# Shaping a Minibinder for a Bacterial 4,5-Dioxygenase

The target was a bacterial 4,5-dioxygenase: MNEPSSNNEPRRPVNTHKAYHAHVYFEQETLEFARQLCTEAGERFNLRVGRFHEKPVGPHPKWSCQISFGTADFDQLVPWLDEHRQGLSILIHGLTGNDLEDHTRYAYFLGDPVELDVSMFAAQ

The starting minibinder was: EIYLTAKDYDKFYEETKKKGLYSAFELLDALFGPKDEVPYSEIKEYFKKYQDEEIIKFLEDFVERVIQ

A model of the two together, with the target as the first chain:
Amino acid sequence: MNEPSSNNEPRRPVNTHKAYHAHVYFEQETLEFARQLCTEAGERFNLRVGRFHEKPVGPHPKWSCQISFGTADFDQLVPWLDEHRQGLSILIHGLTGNDLEDHTRYAYFLGDPVELDVSMFAAQ
Amino acid sequence: EIYLTAKDYDKFYEETKKKGLYSAFELLDALFGPKDEVPYSEIKEYFKKYQDEEIIKFLEDFVERVIQ
Repeated sequence: MNEPSSNNEPRRPVNTHKAYHAHVYFEQETLEFARQLCTEAGERFNLRVGRFHEKPVGPHPKWSCQISFGTADFDQLVPWLDEHRQGLSILIHGLTGNDLEDHTRYAYFLGDPVELDVSMFAAQ
Repeated sequence: EIYLTAKDYDKFYEETKKKGLYSAFELLDALFGPKDEVPYSEIKEYFKKYQDEEIIKFLEDFVERVIQ
């Protein structure tokens, strides 16, 4: 008898990890806004901002950009992103060394959730 | 000083995708950002802070293959 673990409630962002990524999702029409949002986050909080991917990469089914941050920045960055995202969805996930857990158990969404493709991690 | 370029970045993504090493790609992506090139010394130091020998070895093997 196989019962999937809890997937029926929205996860909330909780500052329990040492390191995190935020992934800002966007589309063609919101690319310039996402660029401004991520760039300002990086400058305001002195964080590394990845490239603006105009294609699905890894587990992300939409276009996205990552922001790397840690425990010390979580309490300022996450509310700031939520306040300024203007309807974009943002994934916040922990970095624990286990990619599957990071993108399932330790994943939180600001705005509308996005269904991640974790098949590349589950083959283990 | 050896530099990895945007073309090397794209190839690195394809190789990490093929090998299931997505976290290695994310480390490189964070260093590159909007830049067209990044010094390998900076990349290597950043990867070492992650403390994953498989990812570090993958990076070293990759760089050996793309150096002219």

Every structure and binding outcome described here was predicted by computation, and none was measured.

## Helix 2 and the target loop around R51

The first candidate carried the binder mutations A6S and D29I, and it underperformed badly in silico. The binder's D29 had rested against target G50 and hydrogen-bonded to target H53, Q66 and the R51 backbone, whereas A6 had only grazed target R51. No reliable pose emerged. An isoleucine side chain cannot form hydrogen bonds, which made D29I the likelier cause. The starting sequence remained the working design.

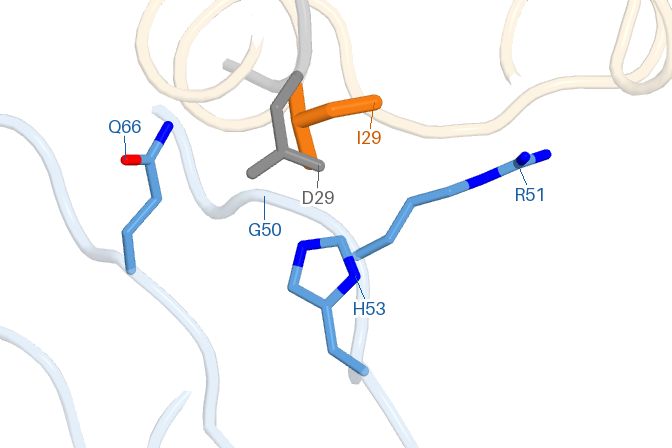
D29I is overlaid on the earlier pose near target G50, R51, H53 and Q66, with the old side chain gray, the new one orange and target residues blue. In every panel, a dashed line is a polar contact in that particular model; the discussion ignores those that don't recur across predictions.

Candidate 2 combined E26Q, D29E and L31K and was predicted to bind far more weakly. E26 had lain against target H21, with a backbone hydrogen bond to target Q66, and L31 had brushed target R48. The new complex could not be placed with confidence, although a lysine near that arginine might have introduced charge repulsion.

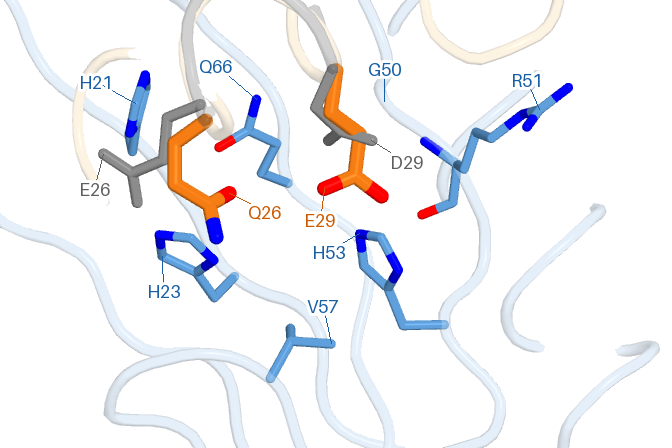
E26Q and D29E are overlaid on the earlier pose near target H21, R51, H53 and Q66.

The calculation disfavored candidate 3, made with D29E and F32L. The longer E29 kept the hydrogen bonds to target H53 and the R51 backbone but merely rested against target Q66. Position 32 skimmed target R51 as before. Elsewhere, binder Y22 gained contact with target H103, while binder F25 lost target H53. The extra methylene probably fitted this polar site less well, even with the charge preserved.

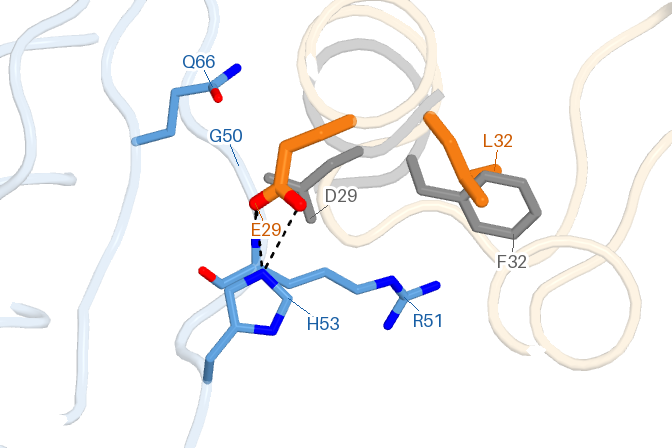
D29E and F32L are shown with target G50, R51, H53 and Q66.

## The aromatic side chains and their neighbors

With Y22V and F25V, candidate 4 was strongly disfavored. In helix 2, Y22 had spread across target G58, P59, M120 and F121, and F25 had leaned on target H53. No dependable binding mode was found. Valine is short and a relatively poor helix former, so both reach and helix stability may have suffered.

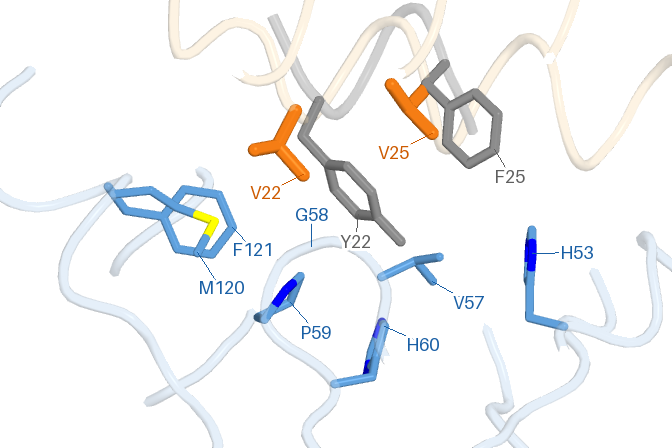
Y22V and F25V appear beside target H53, G58, P59, M120 and F121.

Candidate 5 introduced Y9Q, Y22R and Y46Q, and its predicted binding was much weaker. Y9 in helix 1 had lain against target R51, and Y46 in helix 3 against target R48. Aromatic rings offer arginine a broad face that glutamine cannot match, and R22 would have brought charge to a largely nonpolar patch. With the pose uncertain, any of these could have been responsible.

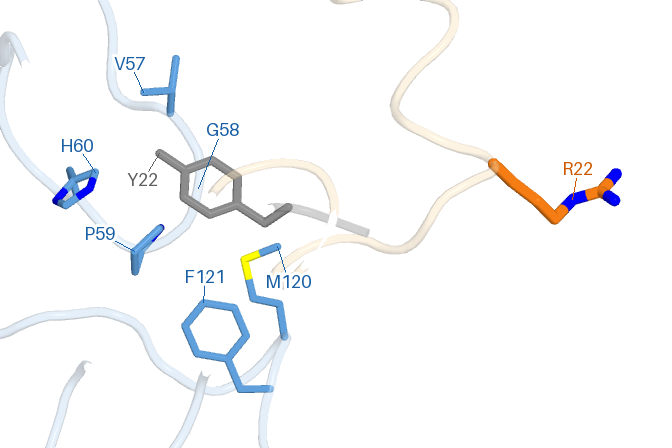
Y22R is overlaid on the earlier pose near target G58, P59, M120 and F121.

F25Y and Y46Q together, in candidate 6, underperformed in silico. One mutation added a hydroxyl to the ring beside target H53, and the other again removed the ring beside target R48. The prediction gave no trustworthy arrangement, and their effects could not be separated.

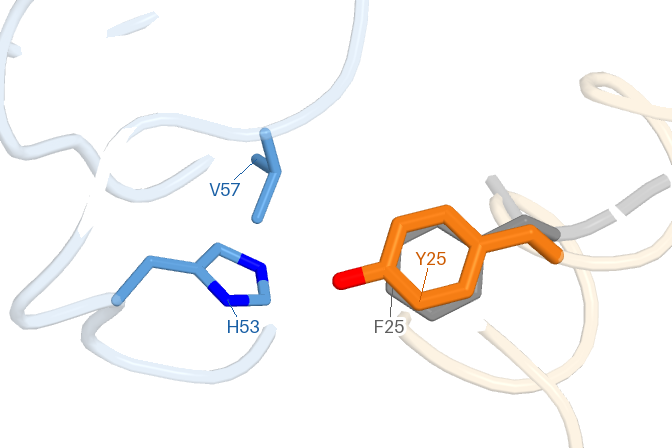
F25Y is shown with target H53 and V57.

Candidate 7, bearing F25W, E26F and Y40L, was predicted to bind much more weakly. Y40 had made no lasting contact with the target, while the other mutations enlarged side chains facing target H53 and H21. Crowding in helix 2 was plausible, but without a settled pose it remained conjecture.

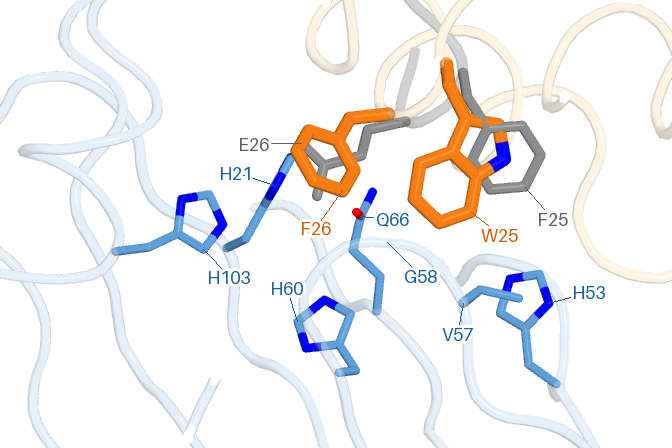
E26F and F25W appear among target H21, H53, V57, H60 and Q66.

The pair Y13V and D29E left candidate 8 heavily disfavored. Y13 in helix 1 had covered target V57, and the mutant found no clear placement. Because D29E had been less costly in candidate 3, losing the ring at position 13 probably added to the damage.

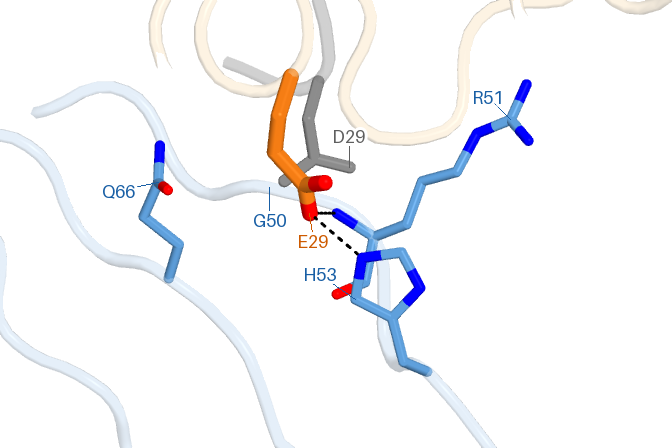
D29E is shown against target G50, R51, H53 and Q66.

Candidate 9 brought together Y13F, Y22I and D36N and was predicted to bind more weakly. F13 still covered target V57, and position 36 still had no steady partner. I22 retained target G58, P59 and F121 but not M120, and binder D29 lost its contact with target G50. Binder S23 and E26 gained hydrogen bonds to target D99 and H60, respectively, and binder E42 formed a salt bridge with target R48. These polar gains apparently did not repay the lost packing.

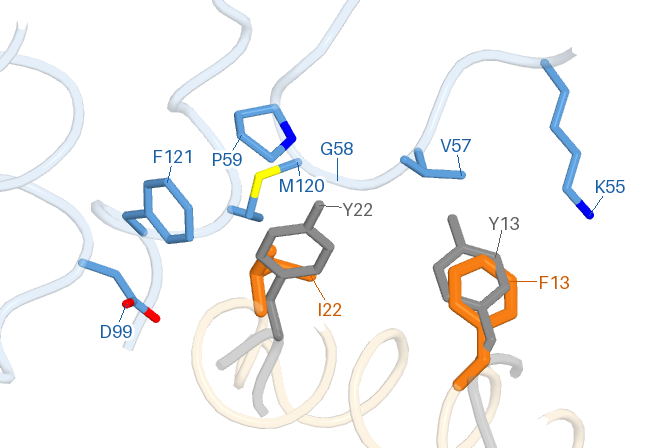
Y22I and Y13F are drawn with target V57, G58, P59, M120 and F121.

Candidate 10, with Y22M, A30N and D36W, underperformed by a wide margin in silico. A flexible chain replaced the ring on the target's nonpolar patch, and a larger, polar residue replaced A30, which had sat against target R48. Position 36 had lain outside the interface. The pose was unresolved, so a shortage of room at position 30 was only one possible explanation.

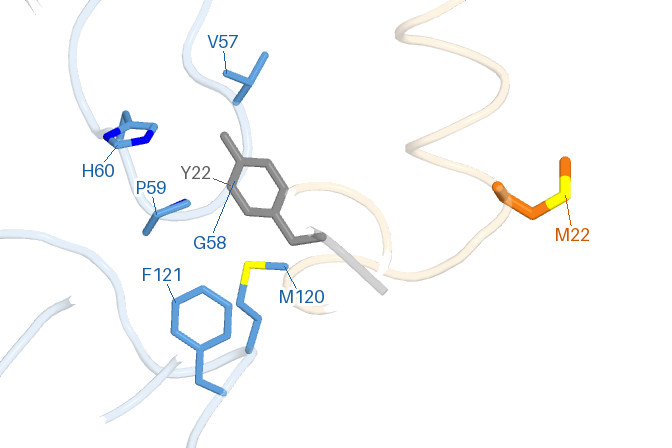
Y22M is overlaid on the earlier pose beside target G58, P59, M120 and F121.

## The middle of helix 2 and the target's histidines

Predicted binding was far weaker for candidate 11, which contained E26N, D29T and L31F. The mutations shortened the side chain facing target H21, removed the carboxylate facing target R51, H53 and Q66, and added bulk near target R48. No convincing complex resulted. Like isoleucine and glutamate, threonine may have been unable to reproduce the hydrogen-bond geometry of D29.

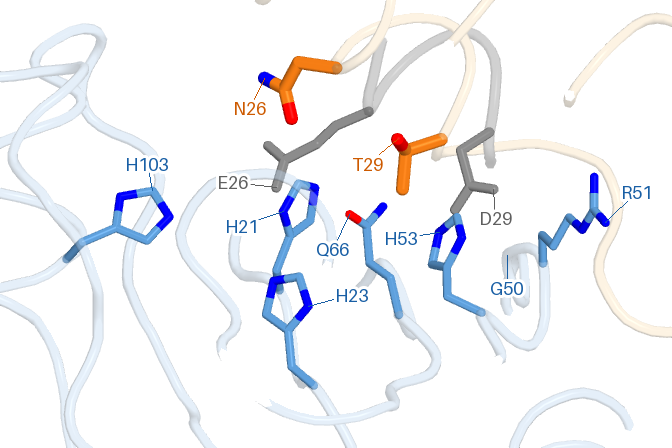
D29T and E26N appear with target H21, R51, H53 and Q66.

Candidate 12 carried L21N, E26Y and A30G and was predicted to bind more tightly. Where E26 had touched target H21, Y26 nestled among target H23, V57, H60 and Q66, keeping the backbone hydrogen bond to Q66. G30 lay lightly against target R48, V49, G50, Q66 and S68, and position 21 had no steady contact before or after. Binder Y13 gained target K55, binder F25 gained target V57, and binder S23 hydrogen-bonded to target D99, although binder Y22 lost target P59 and F121.

Tyrosine probably filled the histidine-lined pocket more completely, while glycine may have let the helix settle closer. Candidate 7 had also placed a ring at position 26, but without the hydroxyl or G30 and beside a bulky W25, so a ring was no guarantee. All three mutations entered the working design, with their individual shares unknown.

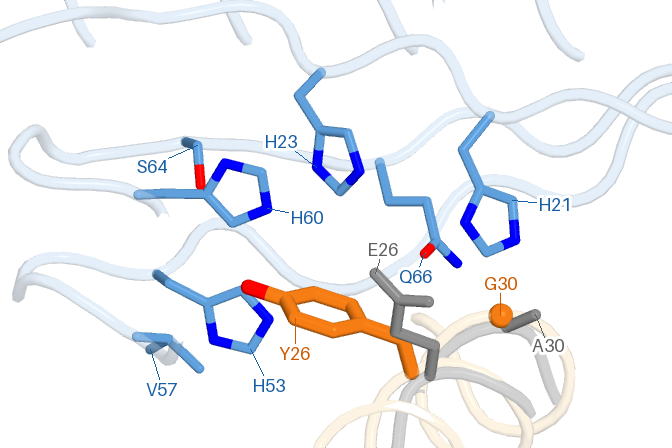
E26Y and A30G are shown with target H21, H23, V57, H60 and Q66.

With L31V, K49E and I55Y added, candidate 13 outperformed the new working design in silico. V31 touched target R48 as L31 now did, position 49 stayed clear of the target, and Y55 in helix 4 just reached target D99. The clearer changes involved unmutated residues of helix 3: E42 formed a salt bridge with target R48, and Y46 a hydrogen bond to target S68. The smaller valine may have made room for these interactions. All three mutations were carried forward.

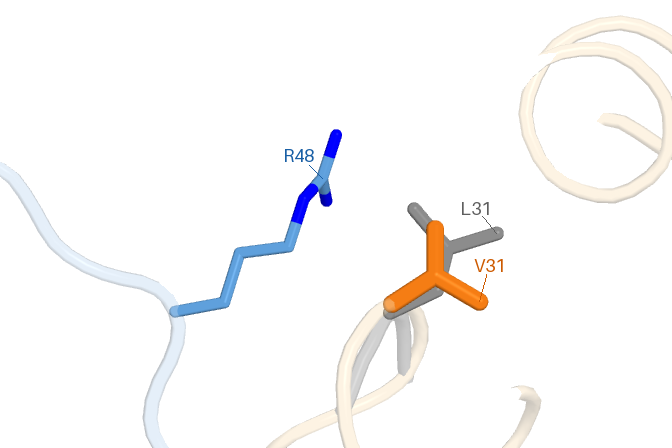
L31V is shown next to target R48.

Candidate 14 introduced A6Q, Y26S and G33A, and the calculation strongly disfavored it. S26 preserved the backbone hydrogen bond to target Q66 but gave up all the packing of the tyrosine ring. A33 pressed against target G50 and R51 without the backbone hydrogen bond that G33 had made to R51. Binder Y13, F25 and D29 also lost target K55, V57 and G50, respectively. A new hydrogen bond from Q6 to target R51 and the return of binder Y22 to target P59 and F121 did not compensate. The emptied pocket seemed the main cost, though the altered loop could have contributed.

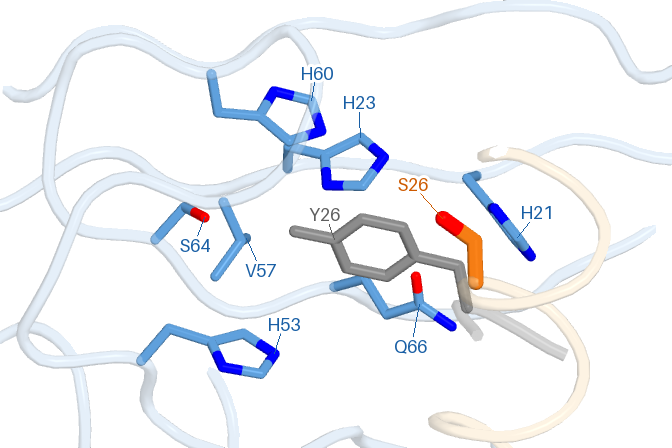
Y26S appears among target H23, V57, H60 and Q66.

Y26N, V31Y and K35R gave candidate 15 much weaker predicted binding. The binder's K35 had made a backbone hydrogen bond to target R51 while sitting near the positive charge of target R48, a mismatch that arginine would not relieve. The pose was indeterminate, but a small residue at position 26 presumably left the pocket underfilled again, and Y31 may have crowded target R48.

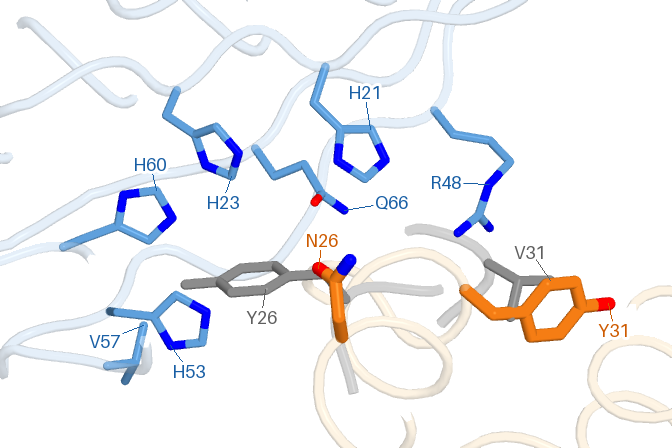
Y26N and V31Y are drawn with target H23, R48, V57, H60 and Q66.

## The contacts with target H53 and R48

Candidate 16 combined F25Y, V31F and G33N and greatly underperformed in silico. F25 had bridged target H53 and V57, V31 had touched target R48, and G33 had bonded through the backbone to target R51. No reliable complex was obtained. Glycine permits loop conformations that most residues resist, which could explain why both candidates that replaced G33 fared poorly, although neither isolated the change.

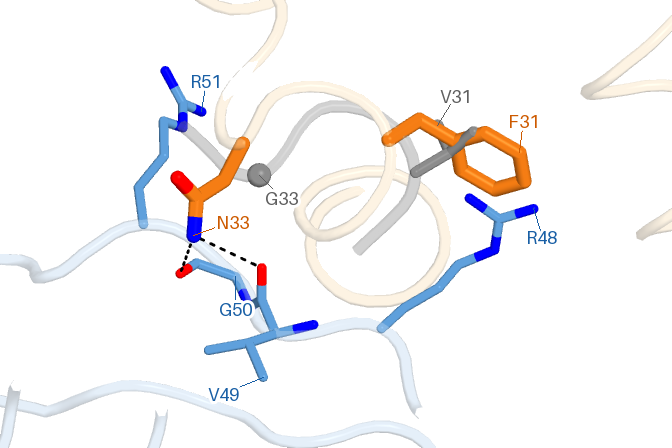
G33N and V31F are shown beside target R48, V49, G50 and R51.

The calculation sharply disfavored candidate 17, which carried F25I and Y46F. Isoleucine removed the flat ring that had met target H53 and V57. Phenylalanine kept a ring for target R48 but lacked the hydroxyl needed to bond to target S68. Either loss could have mattered, and the uncertain pose did not distinguish them.

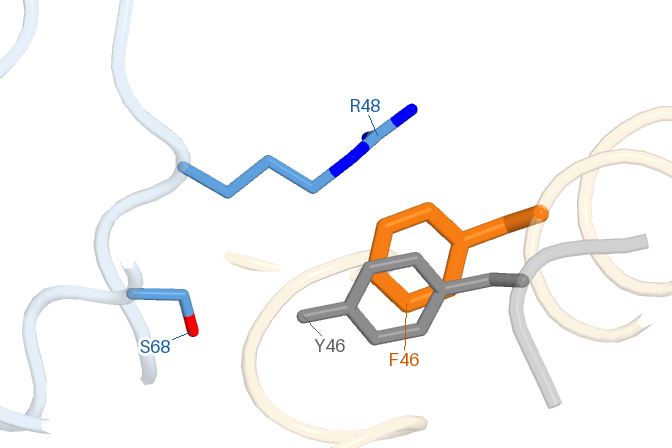
Y46F is shown with target R48 and S68.

Candidate 18, with F25L and E42D, was predicted to bind far more weakly. Both mutations were conservative, yet the binder no longer docked convincingly. Aspartate may have been too short for the salt bridge to target R48, and leucine may have matched target H53 and V57 less well than a phenyl ring.

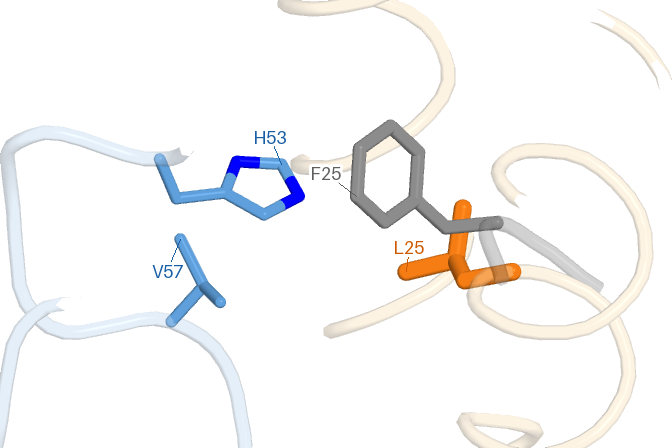
F25L appears beside target H53 and V57.

## The edge around target L95 and H103

Candidate 19 paired S23E with D52I and was favored by the calculation. S23 had hydrogen-bonded to target D99, whereas the longer E23 lay along target L95, D99 and H103 and hydrogen-bonded to H103. In a binder loop, D52 had lacked a steady partner, but I52 settled against target L95, T96 and G97. Glutamate's reach and isoleucine's nonpolar surface probably extended the interface at this edge, though neither was tested alone. Both mutations were kept.

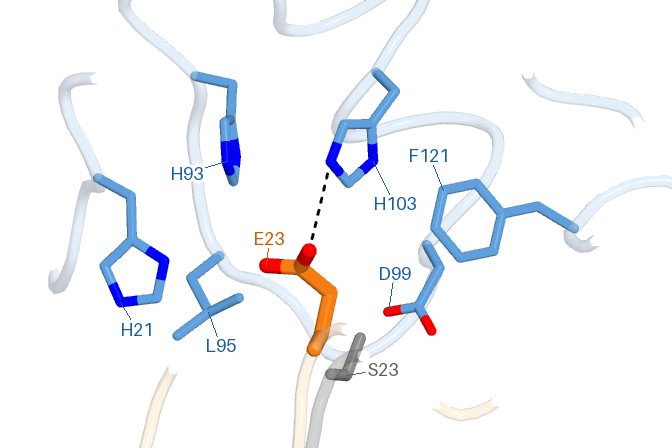
S23E is drawn with target H93, L95, D99 and H103.

## The whole interface

Candidate 19 was the best design overall and was predicted to bind far more tightly than the starting minibinder. It had accumulated L21N, S23E, E26Y, A30G, L31V, K49E, D52I and I55Y.

Its sequence was: EIYLTAKDYDKFYEETKKKGNYEAFYLLDGVFGPKDEVPYSEIKEYFKEYQIEEYIKFLEDFVERVIQ

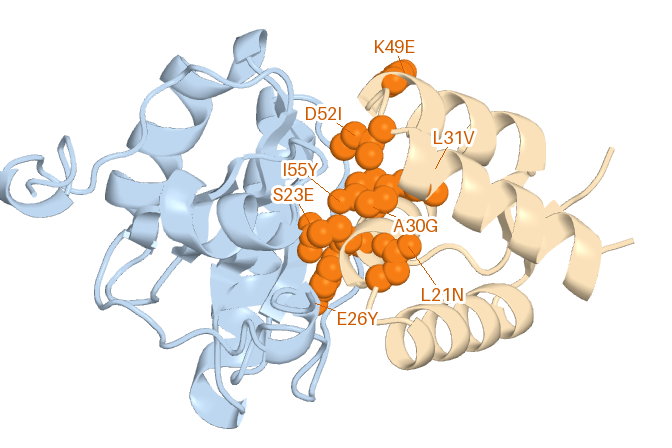
The final complex is shown with the target pale blue, the binder pale orange and the side chains that differ from the start as orange spheres.

The predictions favored an interface centered on helix 2. That helix presented a tyrosine at position 26 to the pocket of target H23, V57, H60 and Q66, a phenylalanine at 25 to target H53 and V57, and a tyrosine at 22 to target V57, G58 and M120. Its preferred acidic residues differed in length: a short aspartate at 29 bonded to target H53 and the R51 backbone, and a longer glutamate at 23 reached target H103. Small residues suited positions 30 and 31, as glycine suited 33.

Around this core, the favored design set Y9 against target R51 and Y13 against target V57. Binder E42 and Y46 held target R48, with Y46 also bonding to target S68. At the edge, binder Y50 met target A19 and L95, the nonpolar I52 covered target L95 to G97, and binder Y55 hydrogen-bonded to target D99.

The calculations disfavored candidates that replaced Y22, F25, D29, G33 or Y46, put a small polar residue at 26, shortened E42, or placed a ring or a positive charge at 31. Because mutations always came in groups, these preferences were inferences from recurring patterns. Overall, the predictions favored filling the histidine-lined pocket and extending the edge while preserving the aromatic packing and the hydrogen bonds around target R51.